The target was the UPF0250 protein mma_3250 from Janthinobacterium sp.

Target sequence: MSELDPTESLIEYPSDFPIKVMGLAHDQFVPTIIDVVVVHDPEFHEGRIEQRPSSAGNYLSLTVTVRATSREQLDNLYRALSSHPMVKYVL

Starting minibinder sequence: GAHEDEDGVLRMPRKYEGGIPVRIPLAELRYDPDALEMLLEDLRENTTLPPEFIEEAIAIVERRLARLRQ

Folding the sequences together gives this model.
Amino acid sequence: MSELDPTESLIEYPSDFPIKVMGLAHDQFVPTIIDVVVVHDPEFHEGRIEQRPSSAGNYLSLTVTVRATSREQLDNLYRALSSHPMVKYVL
Amino acid sequence: GAHEDEDGVLRMPRKYEGGIPVRIPLAELRYDPDALEMLLEDLRENTTLPPEFIEEAIAIVERRLARLRQ
């Protein structure tokens, strides 16, 4: 708390933390994202994913709900997802 | 608030550096209404980022969509 000002988001640990991962619609997108997420959350599985296609169908947005255990774990996961060539953005 | 840097990336203000490391490559999406509409919906559903960032990011994306539709 002391190193964060009151306008910053505070994350509880452990918690279930939803992450939006968006990329081009591709039949390997979900399996690929599962493989990335499982490195950082070993109990993760496809049941923790909701999918939403774009209106024209060119993109998929995945809501992956991970078990967040530390700030470092989330930072590493965000970096891995954001740098992946199939991913357009991560929220 | 949210701002687009010279590389066309929308990112969190410096005072939120300790938060989630969000960067949205808006330059890659700027001429694609399908991608921008998805981003807009994802921003509106977000529960994890500061409301100030979300509001400002939505405004930027909406302005971009309005320009494409003219």

All structures and binding effects described here were predicted by computation, and none was measured.

The first step applied E28N to the binder's first helix, where Glu28 only grazed target Lys88. What happened to predicted binding was that it stayed put, and the starting design remained the parent sequence. Asn28 rested against Lys88 and hydrogen-bonded to its backbone, but binder Pro25 lost contact with the same lysine, which may have offset the gain.

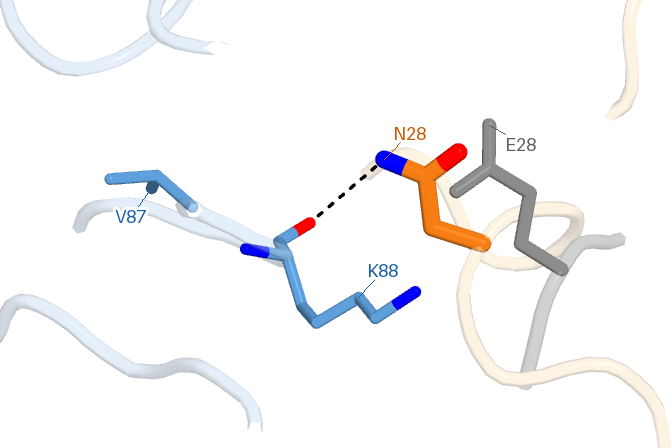
E28N is shown beside target Val87 and Lys88, with the old side chain gray, the new one orange and target residues blue. Here and below, any dashes link polar atoms that lie close in one sampled model; the text follows the consensus of the predictions, so the two can differ.

Step 2 made D42F in the binder's second helix. Asp42 had lain against target Lys20 and Tyr89, formed a salt bridge with Arg52, and hydrogen-bonded to Ser61 and Tyr89. With D42F, the binder was expected to bind far less avidly, and the edit was dropped. The ring fitted among target Lys20, Val21, Met22, Ser61, Tyr89 and Leu91, but this broader packing apparently could not replace the polar bonds of the carboxylate.

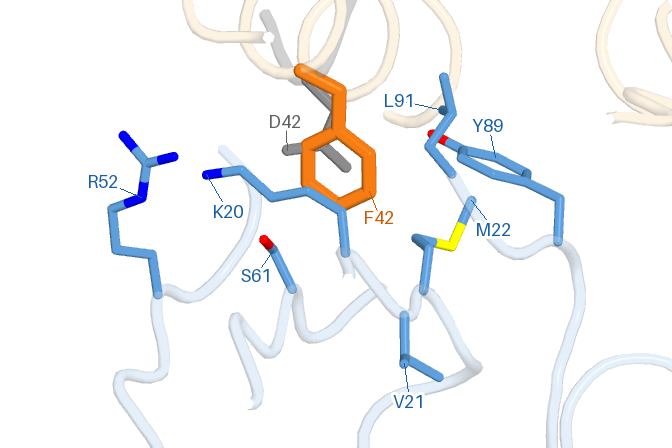
D42F is shown among target Lys20, Met22, Arg52, Ser61 and Tyr89.

Step 3 combined K15R/I20E/V22T/P25D. Binder Ile20, in a loop, had packed against target Ile11 and Tyr78, while Lys15 had no stable partner. In the binder's third strand, Val22 had brushed target Val90 and Leu91, and Pro25 had met target Lys88. When these edits were applied, modelled binding went down, so none was kept. Arg15 reached target Ser9, Tyr78, Val90 and Leu91, Glu20 traded its packing for a salt bridge with target Arg79, Thr22 stayed marginal and Asp25 disengaged. Lost nonpolar contact may have outweighed the new polar bonds.

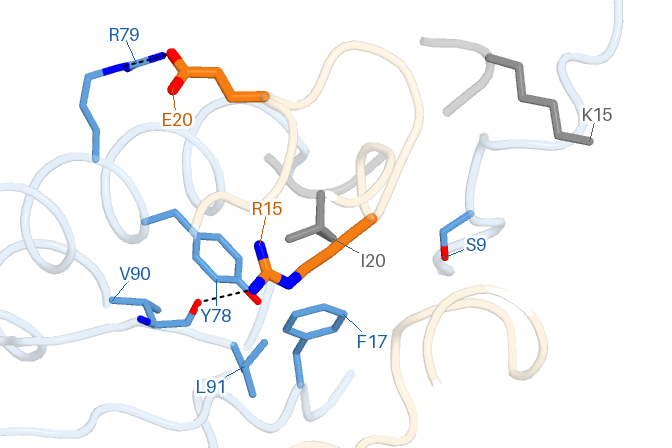
K15R and I20E are shown near target Ser9, Tyr78, Arg79 and Leu91, with the old binder laid onto the new pose.

Step 4 tested E41Y in the second helix, where binder Glu41 lay along target Arg52 and formed a salt bridge with it. Computationally, the variant bound comparably to the parent sequence, which was retained. Tyr41 still packed against Arg52, suggesting that this particular charge pair was dispensable.

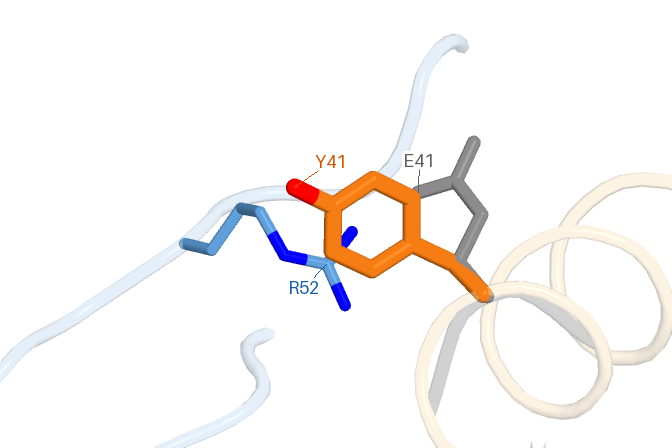
E41Y is shown next to target Arg52.

In step 5, G18E added a side chain to a binder loop residue whose backbone hydrogen-bonded to target Arg71. Introducing it left predicted affinity essentially unchanged, and it was not adopted. Glu18 made the same backbone bond, and its side chain seemed to add little.

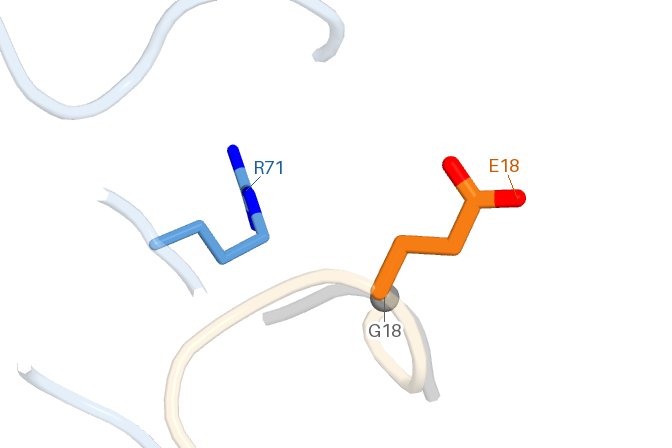
G18E is shown with target Arg71.

Step 6 brought together G19E/I20W/A35V. Binder Gly19 had skimmed target Arg71 and Asp75, Ile20 had contacted target Ile11 and Tyr78, and Ala35, in the second helix, had rested on target Tyr59. Judged against the parent sequence, the variant's modelled hold was looser, and it was set aside. Glu19 paired with target Arg71 but approached the like-charged Asp5. Trp20 lay on target Thr7, Leu10 and Ile11, and Val35 additionally reached target Met22. Charge repulsion or the bulk of tryptophan could have been responsible, but the edits were not separated.

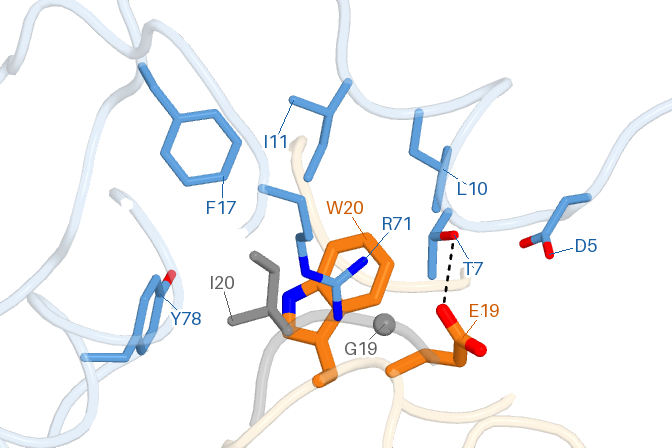
I20W and G19E are shown with target Asp5, Thr7, Leu10, Ile11 and Arg71.

Step 7 introduced P50L in the loop after the binder's second helix, where Pro50 made only glancing contact with target Thr7. What happened to computed binding was that it went up, and the variant became the parent sequence. Leu50 itself engaged Thr7 no more than proline had. Elsewhere, binder Arg14 gained contact with target Tyr78, and binder Tyr16 with target Ile11, while some other packing was lost. The local contacts did not explain the gain, which may have been indirect.

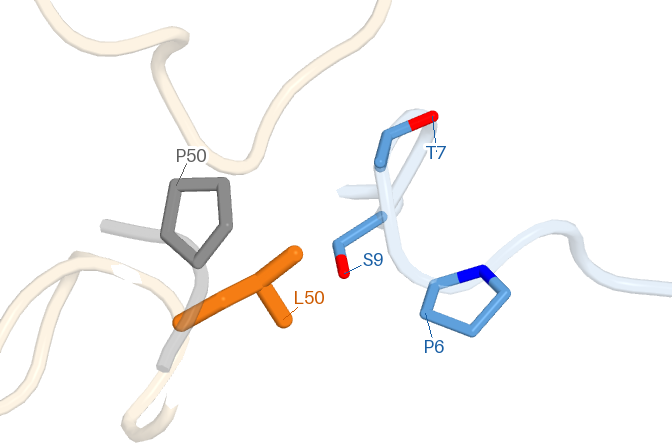
P50L is shown near target Pro6, Thr7 and Ser9.

Step 8 added R11V/E17P/V22I. Arg11, in the binder's second strand, had no lasting target contact, while the loop residue Glu17 had brushed target Ser9 and Arg71, and Val22 had brushed target Val90 and Leu91. With these edits, the binder was predicted to bind more avidly, and all were carried forward. Val11 stayed off the interface, Pro17 met target Thr7 and bonded through its backbone to target Arg71, and Ile22 settled against target Tyr78 and Leu91. A stiffer loop and a larger nonpolar side chain on the strand were both plausible contributors.

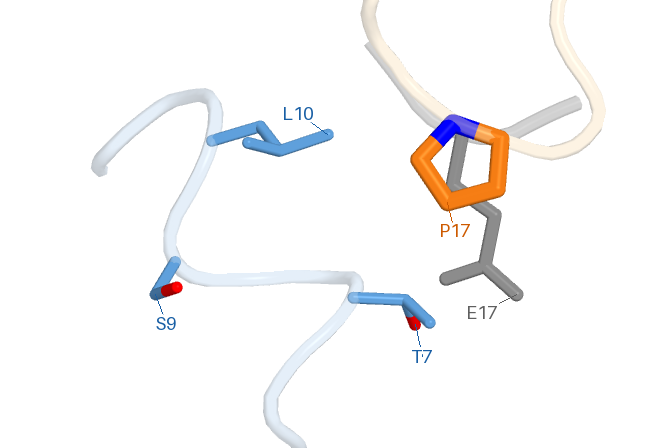
E17P is shown alongside target Thr7, Ser9 and Leu10.

Step 9 made D32S in the loop before the second helix, where binder Asp32 both touched and hydrogen-bonded to target Tyr59. When it was applied, predicted binding stayed flat, and the parent sequence stood. Ser32 preserved both interactions, so a small polar group appeared sufficient even without a charge.

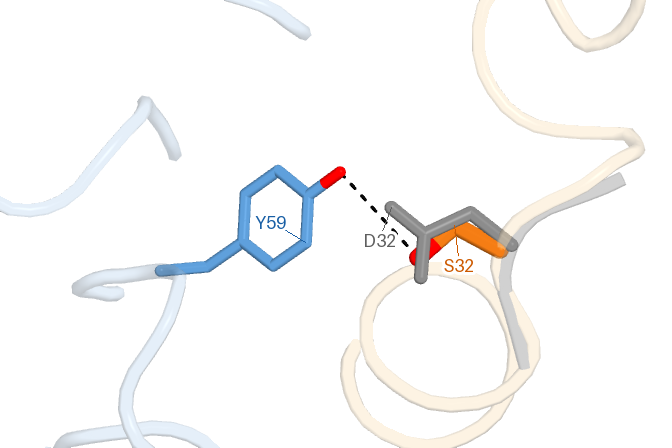
D32S is shown against target Tyr59.

Step 10 tested H3Y/R14A/K15R/D32S. His3, in the binder's first strand, had no steady contact with the target. Binder Arg14 and Lys15 had grazed target Tyr78 and Leu10, respectively, and Asp32 had bonded to target Tyr59. Computationally, this binder performed on a par with the parent sequence and did not replace it. Tyr3 and Ala14 found no partners, Ser32 kept the hydrogen bond, and Arg15 reached target Phe17 and Leu91. Backbone hydrogen bonds lost at binder Pro17, Ile20 and Met38 may have cancelled any benefit.

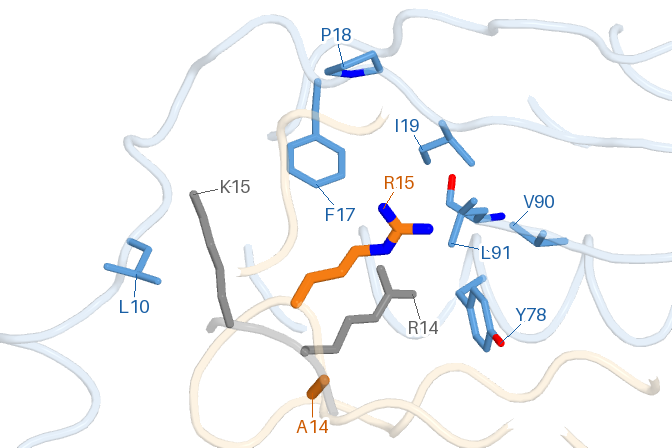
K15R and R14A are shown with target Leu10, Phe17, Tyr78 and Leu91.

Step 11 placed K15I/G18K/I20R in a single binder loop. Lys15 and Gly18 had touched the target only lightly, whereas Ile20 by now lay against target Asp75, Tyr78 and Arg79, with a backbone bond to Asp75. Introducing the edits decreased predicted affinity, and they were discarded. Ile15 packed against target Leu10 and Lys18 stayed peripheral. Arg20 lost Tyr78 and the backbone bond and brought a positive charge close to Arg79, a likely part of the penalty.

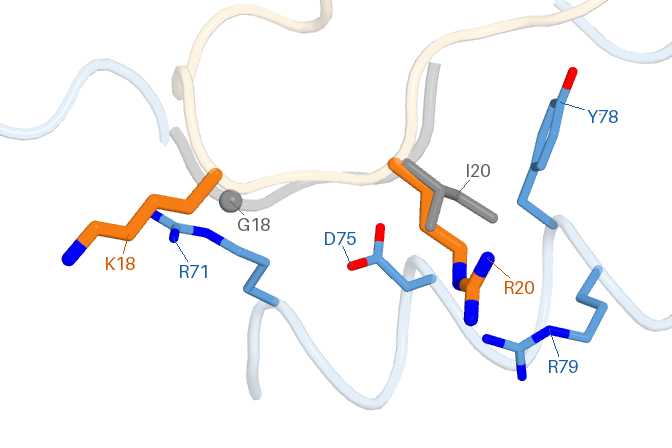
I20R and G18K are shown facing target Arg71, Asp75, Tyr78 and Arg79.

Step 12 altered three binder loop positions through P17L/D32M/N46F. Pro17 had engaged target Thr7 and Arg71, Asp32 had bonded to target Tyr59, and Asn46 had scarcely reached target Leu91. Relative to the parent sequence, the computed grip was looser, and the variant was not kept. Phe46 gained packing with target Lys20 and Leu91, but Leu17 shifted to target Glu8 and Met32 gave up the Tyr59 bond. The added hydrophobic surface apparently did not repay the lost hydrogen bonds.

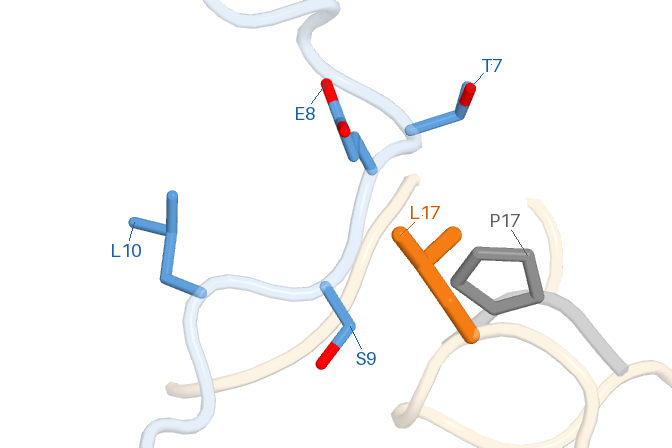
P17L is shown beside target Thr7, Glu8, Ser9 and Leu10.

Step 13 comprised R14W/P17L/G19Q/P25W. Of these binder residues, only Pro17 had been steadily engaged, at target Thr7 and Arg71, while Arg14, Gly19 and Pro25 sat at the fringe. What happened to predicted binding was that it fell steeply, and the parent sequence was retained. Neither tryptophan found a stable partner, Gln19 only skimmed target Asp75, and Leu17 moved to target Phe17 and Tyr78. Binder Tyr16 also lost target Ile11 and Arg71, suggesting that the loop had been unfavorably rearranged.

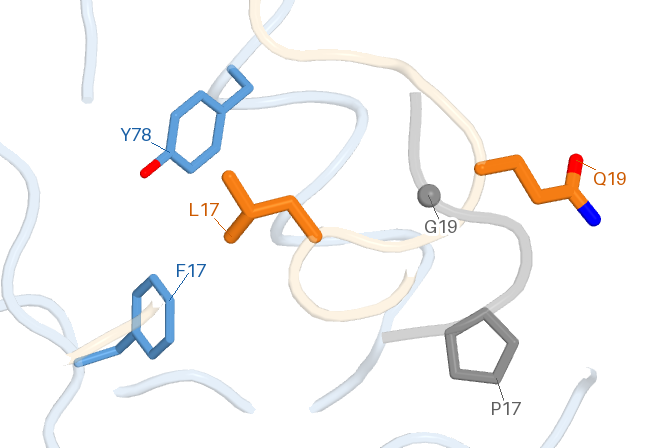
P17L and G19Q are shown with target Phe17 and Tyr78, the old binder being superimposed on the new pose.

Step 14 applied K15R/N46E/L50S/I58V. Binder Lys15 and Asn46 had brushed target Leu10 and Leu91, respectively, while Leu50 and the third-helix residue Ile58 had no persistent target contact. With these edits, the binder was expected to bind much as before, and they were not adopted. Arg15 lay against target Phe17 and Leu91 and bonded to the backbone of target Pro18 and Leu91, while the other new residues made little or no contact. Losses elsewhere, including a salt bridge from binder Asp42 to target Lys20, may have balanced this.

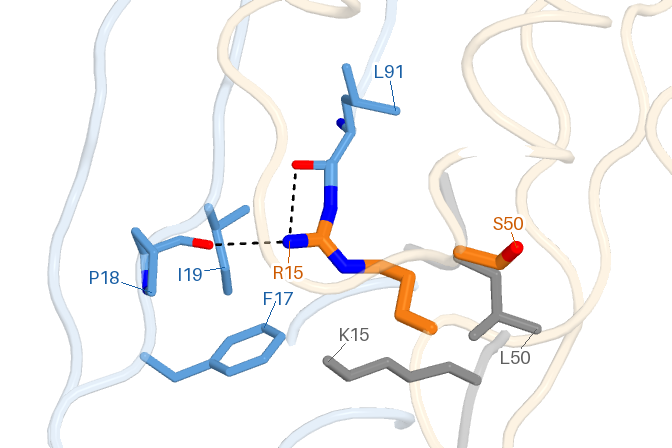
K15R and L50S are shown with target Phe17, Pro18, Ile19 and Leu91, the old binder being overlaid on the new pose.

Step 15 took N46E alone, replacing the binder asparagine at the edge of target Leu91. When this edit was applied, modelled binding went down, and it was dropped. Glu46 came near target Lys20 without forming a salt bridge, and binder Tyr16, Pro17 and Ile20 each lost an interaction. Contacts at the edited site offered no clear cause, although the result hinted that the accompanying edits in step 14 had masked a cost.

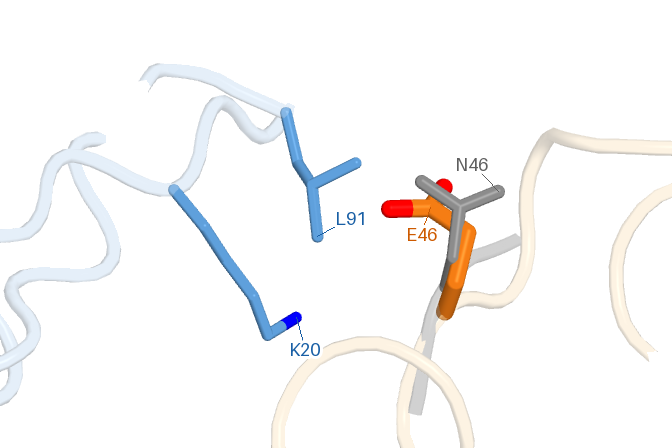
N46E is shown near target Lys20 and Leu91.

Step 16 combined Y16G/I20D/A35V/D42Q. Binder Tyr16 had packed against target Ile11, Arg71 and Leu74 and bonded to Asp75. Ile20 had covered target Asp75, Tyr78 and Arg79, Ala35 had touched target Tyr59, and Asp42 had formed salt bridges with target Lys20 and Arg52. Computationally, the variant compared very unfavorably with the parent sequence and was discarded. Gly16 lost the aromatic packing, and Asp20 paired with Arg79 but sat near the like-charged Asp75. Val35 again reached target Met22, while Gln42 kept the hydrogen bonds to target Ser61 and Tyr89 without the salt bridges. Several losses probably added together.

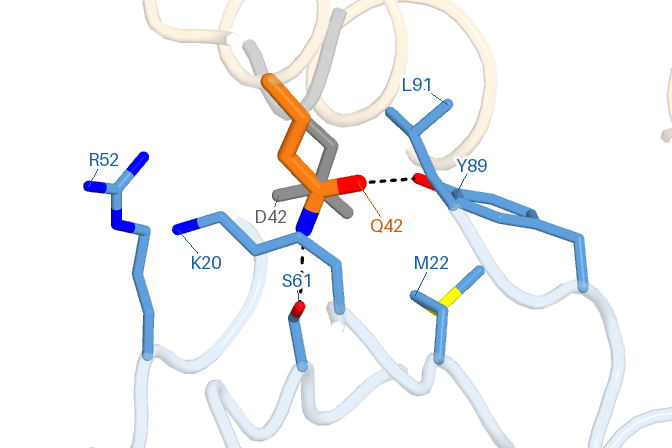
D42Q is shown among target Lys20, Arg52, Ser61 and Tyr89.

Step 17 introduced M12L/P25D/D32S/T48S. The binder strand residues Met12 and Pro25 had made only faint contact, Asp32 had bonded to target Tyr59, and the loop residue Thr48 had rested on target Phe17 and Pro18. Introducing the set slightly increased predicted affinity, making this the parent sequence. Leu12 and Asp25 had no steady partners, while Ser32 kept Tyr59 and Ser48 kept Phe17. Binder Glu28 gained a salt bridge with target Lys88, against which binder Leu29 now packed. This may have helped, although no single edit could be credited.

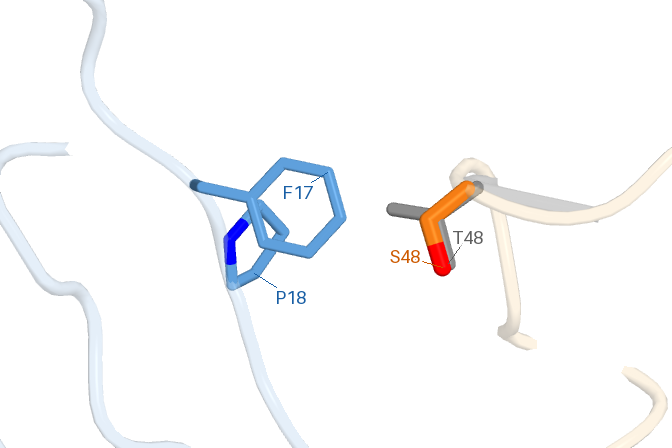
T48S is shown beside target Phe17 and Pro18.

Step 18 made L39D in the second helix, where binder Leu39 lay against target Tyr89 and bonded to it through the backbone. Judged against the parent sequence, the predicted hold was looser, and the edit was rejected. Asp39 retained both interactions, but binder Met38 lost target Tyr59 and binder Ser48 lost target Phe17. Aspartate is costly to shield from water and favors helices less than leucine does, either of which could have mattered.

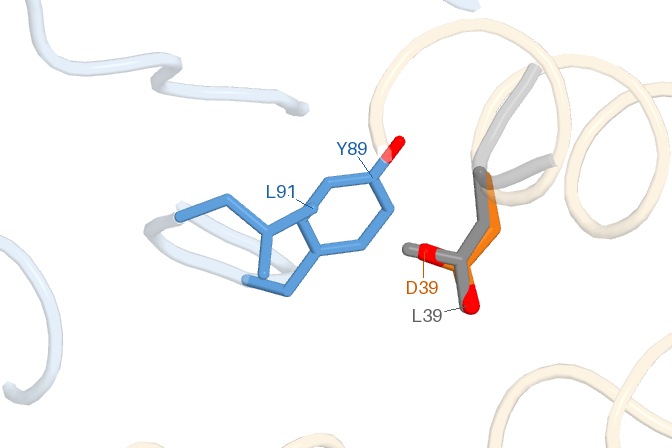
L39D is shown with target Tyr89 and Leu91.

Step 19 tested R14A/K15R/I20P/D42H. Binder Arg14 and Lys15 had made little or no contact, Ile20 had lain on target Asp75, Tyr78 and Arg79, and Asp42 had engaged target Lys20, Arg52, Ser61 and Tyr89. What happened to computed binding was that it declined, leaving the parent sequence in place. Ala14 stayed marginal and Arg15 gained hydrogen bonds, but Pro20 almost left the surface. His42 still bonded to Ser61 and Tyr89 but lacked the Arg52 salt bridge. The losses at binder positions 20 and 42 were the likeliest causes.

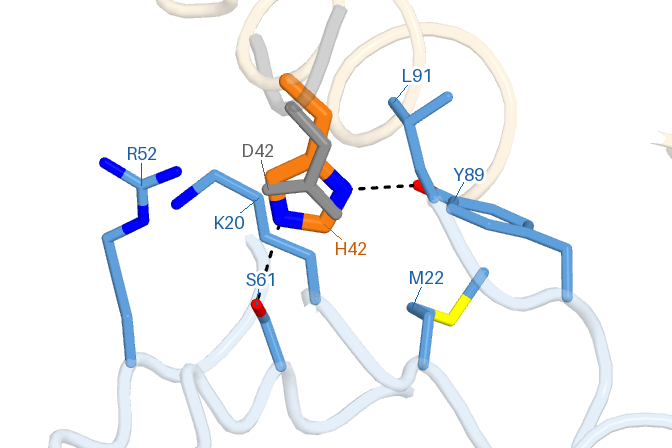
D42H is shown among target Lys20, Met22, Arg52, Ser61 and Tyr89.

The best design of the series was that of step 17, which carried R11V/M12L/E17P/V22I/P25D/D32S/T48S/P50L and was predicted to bind far better than the starting design.

Final sequence: GAHEDEDGVLVLPRKYPGGIPIRIDLAELRYSPDALEMLLEDLRENTSLLPEFIEEAIAIVERRLARLRQ

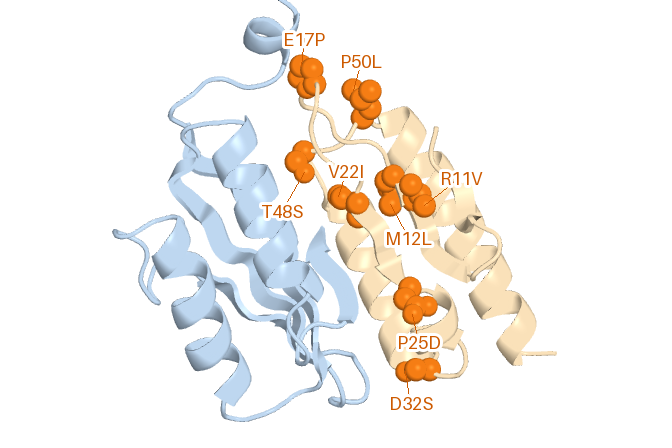
The whole final complex is shown with the target pale blue, the binder pale orange and side chains that differ from the start as orange spheres.

Taken together, the predictions favored a binder whose second helix lay across the target's strands. The clearest preference was for aspartate at binder position 42, pairing with target Arg52 and bonding to Ser61 and Tyr89. Phenylalanine alone was very costly there, and glutamine and histidine appeared only in poorer combinations. Leucine was preferred to aspartate at position 39, against target Tyr89, whereas the charge at position 41 was dispensable. Binder Asp34 bonded to the target loop from Ser54 to Asn58, and binder Met38 packed among target Met22, Arg52 and Tyr59, although neither was varied. At position 32, a small hydrogen-bonding residue, serine or aspartate, suited target Tyr59.

Along the binder's loop and third strand, the favored designs placed Tyr16 against target Ile11 and Arg71, Ile20 against target Asp75, Tyr78 and Arg79, and Ile22 against target Leu91. Binder Pro17 and Ile22 belonged to a beneficial combination, and Leu50 improved on proline despite little direct contact. Every variant with a charged residue, tryptophan or proline at position 20 fared worse, though always alongside other edits. The predictions thus favored keeping both the polar bonds and the nonpolar packing, and disfavored trading either for extra bulk or for a charge placed beside a like charge on the target.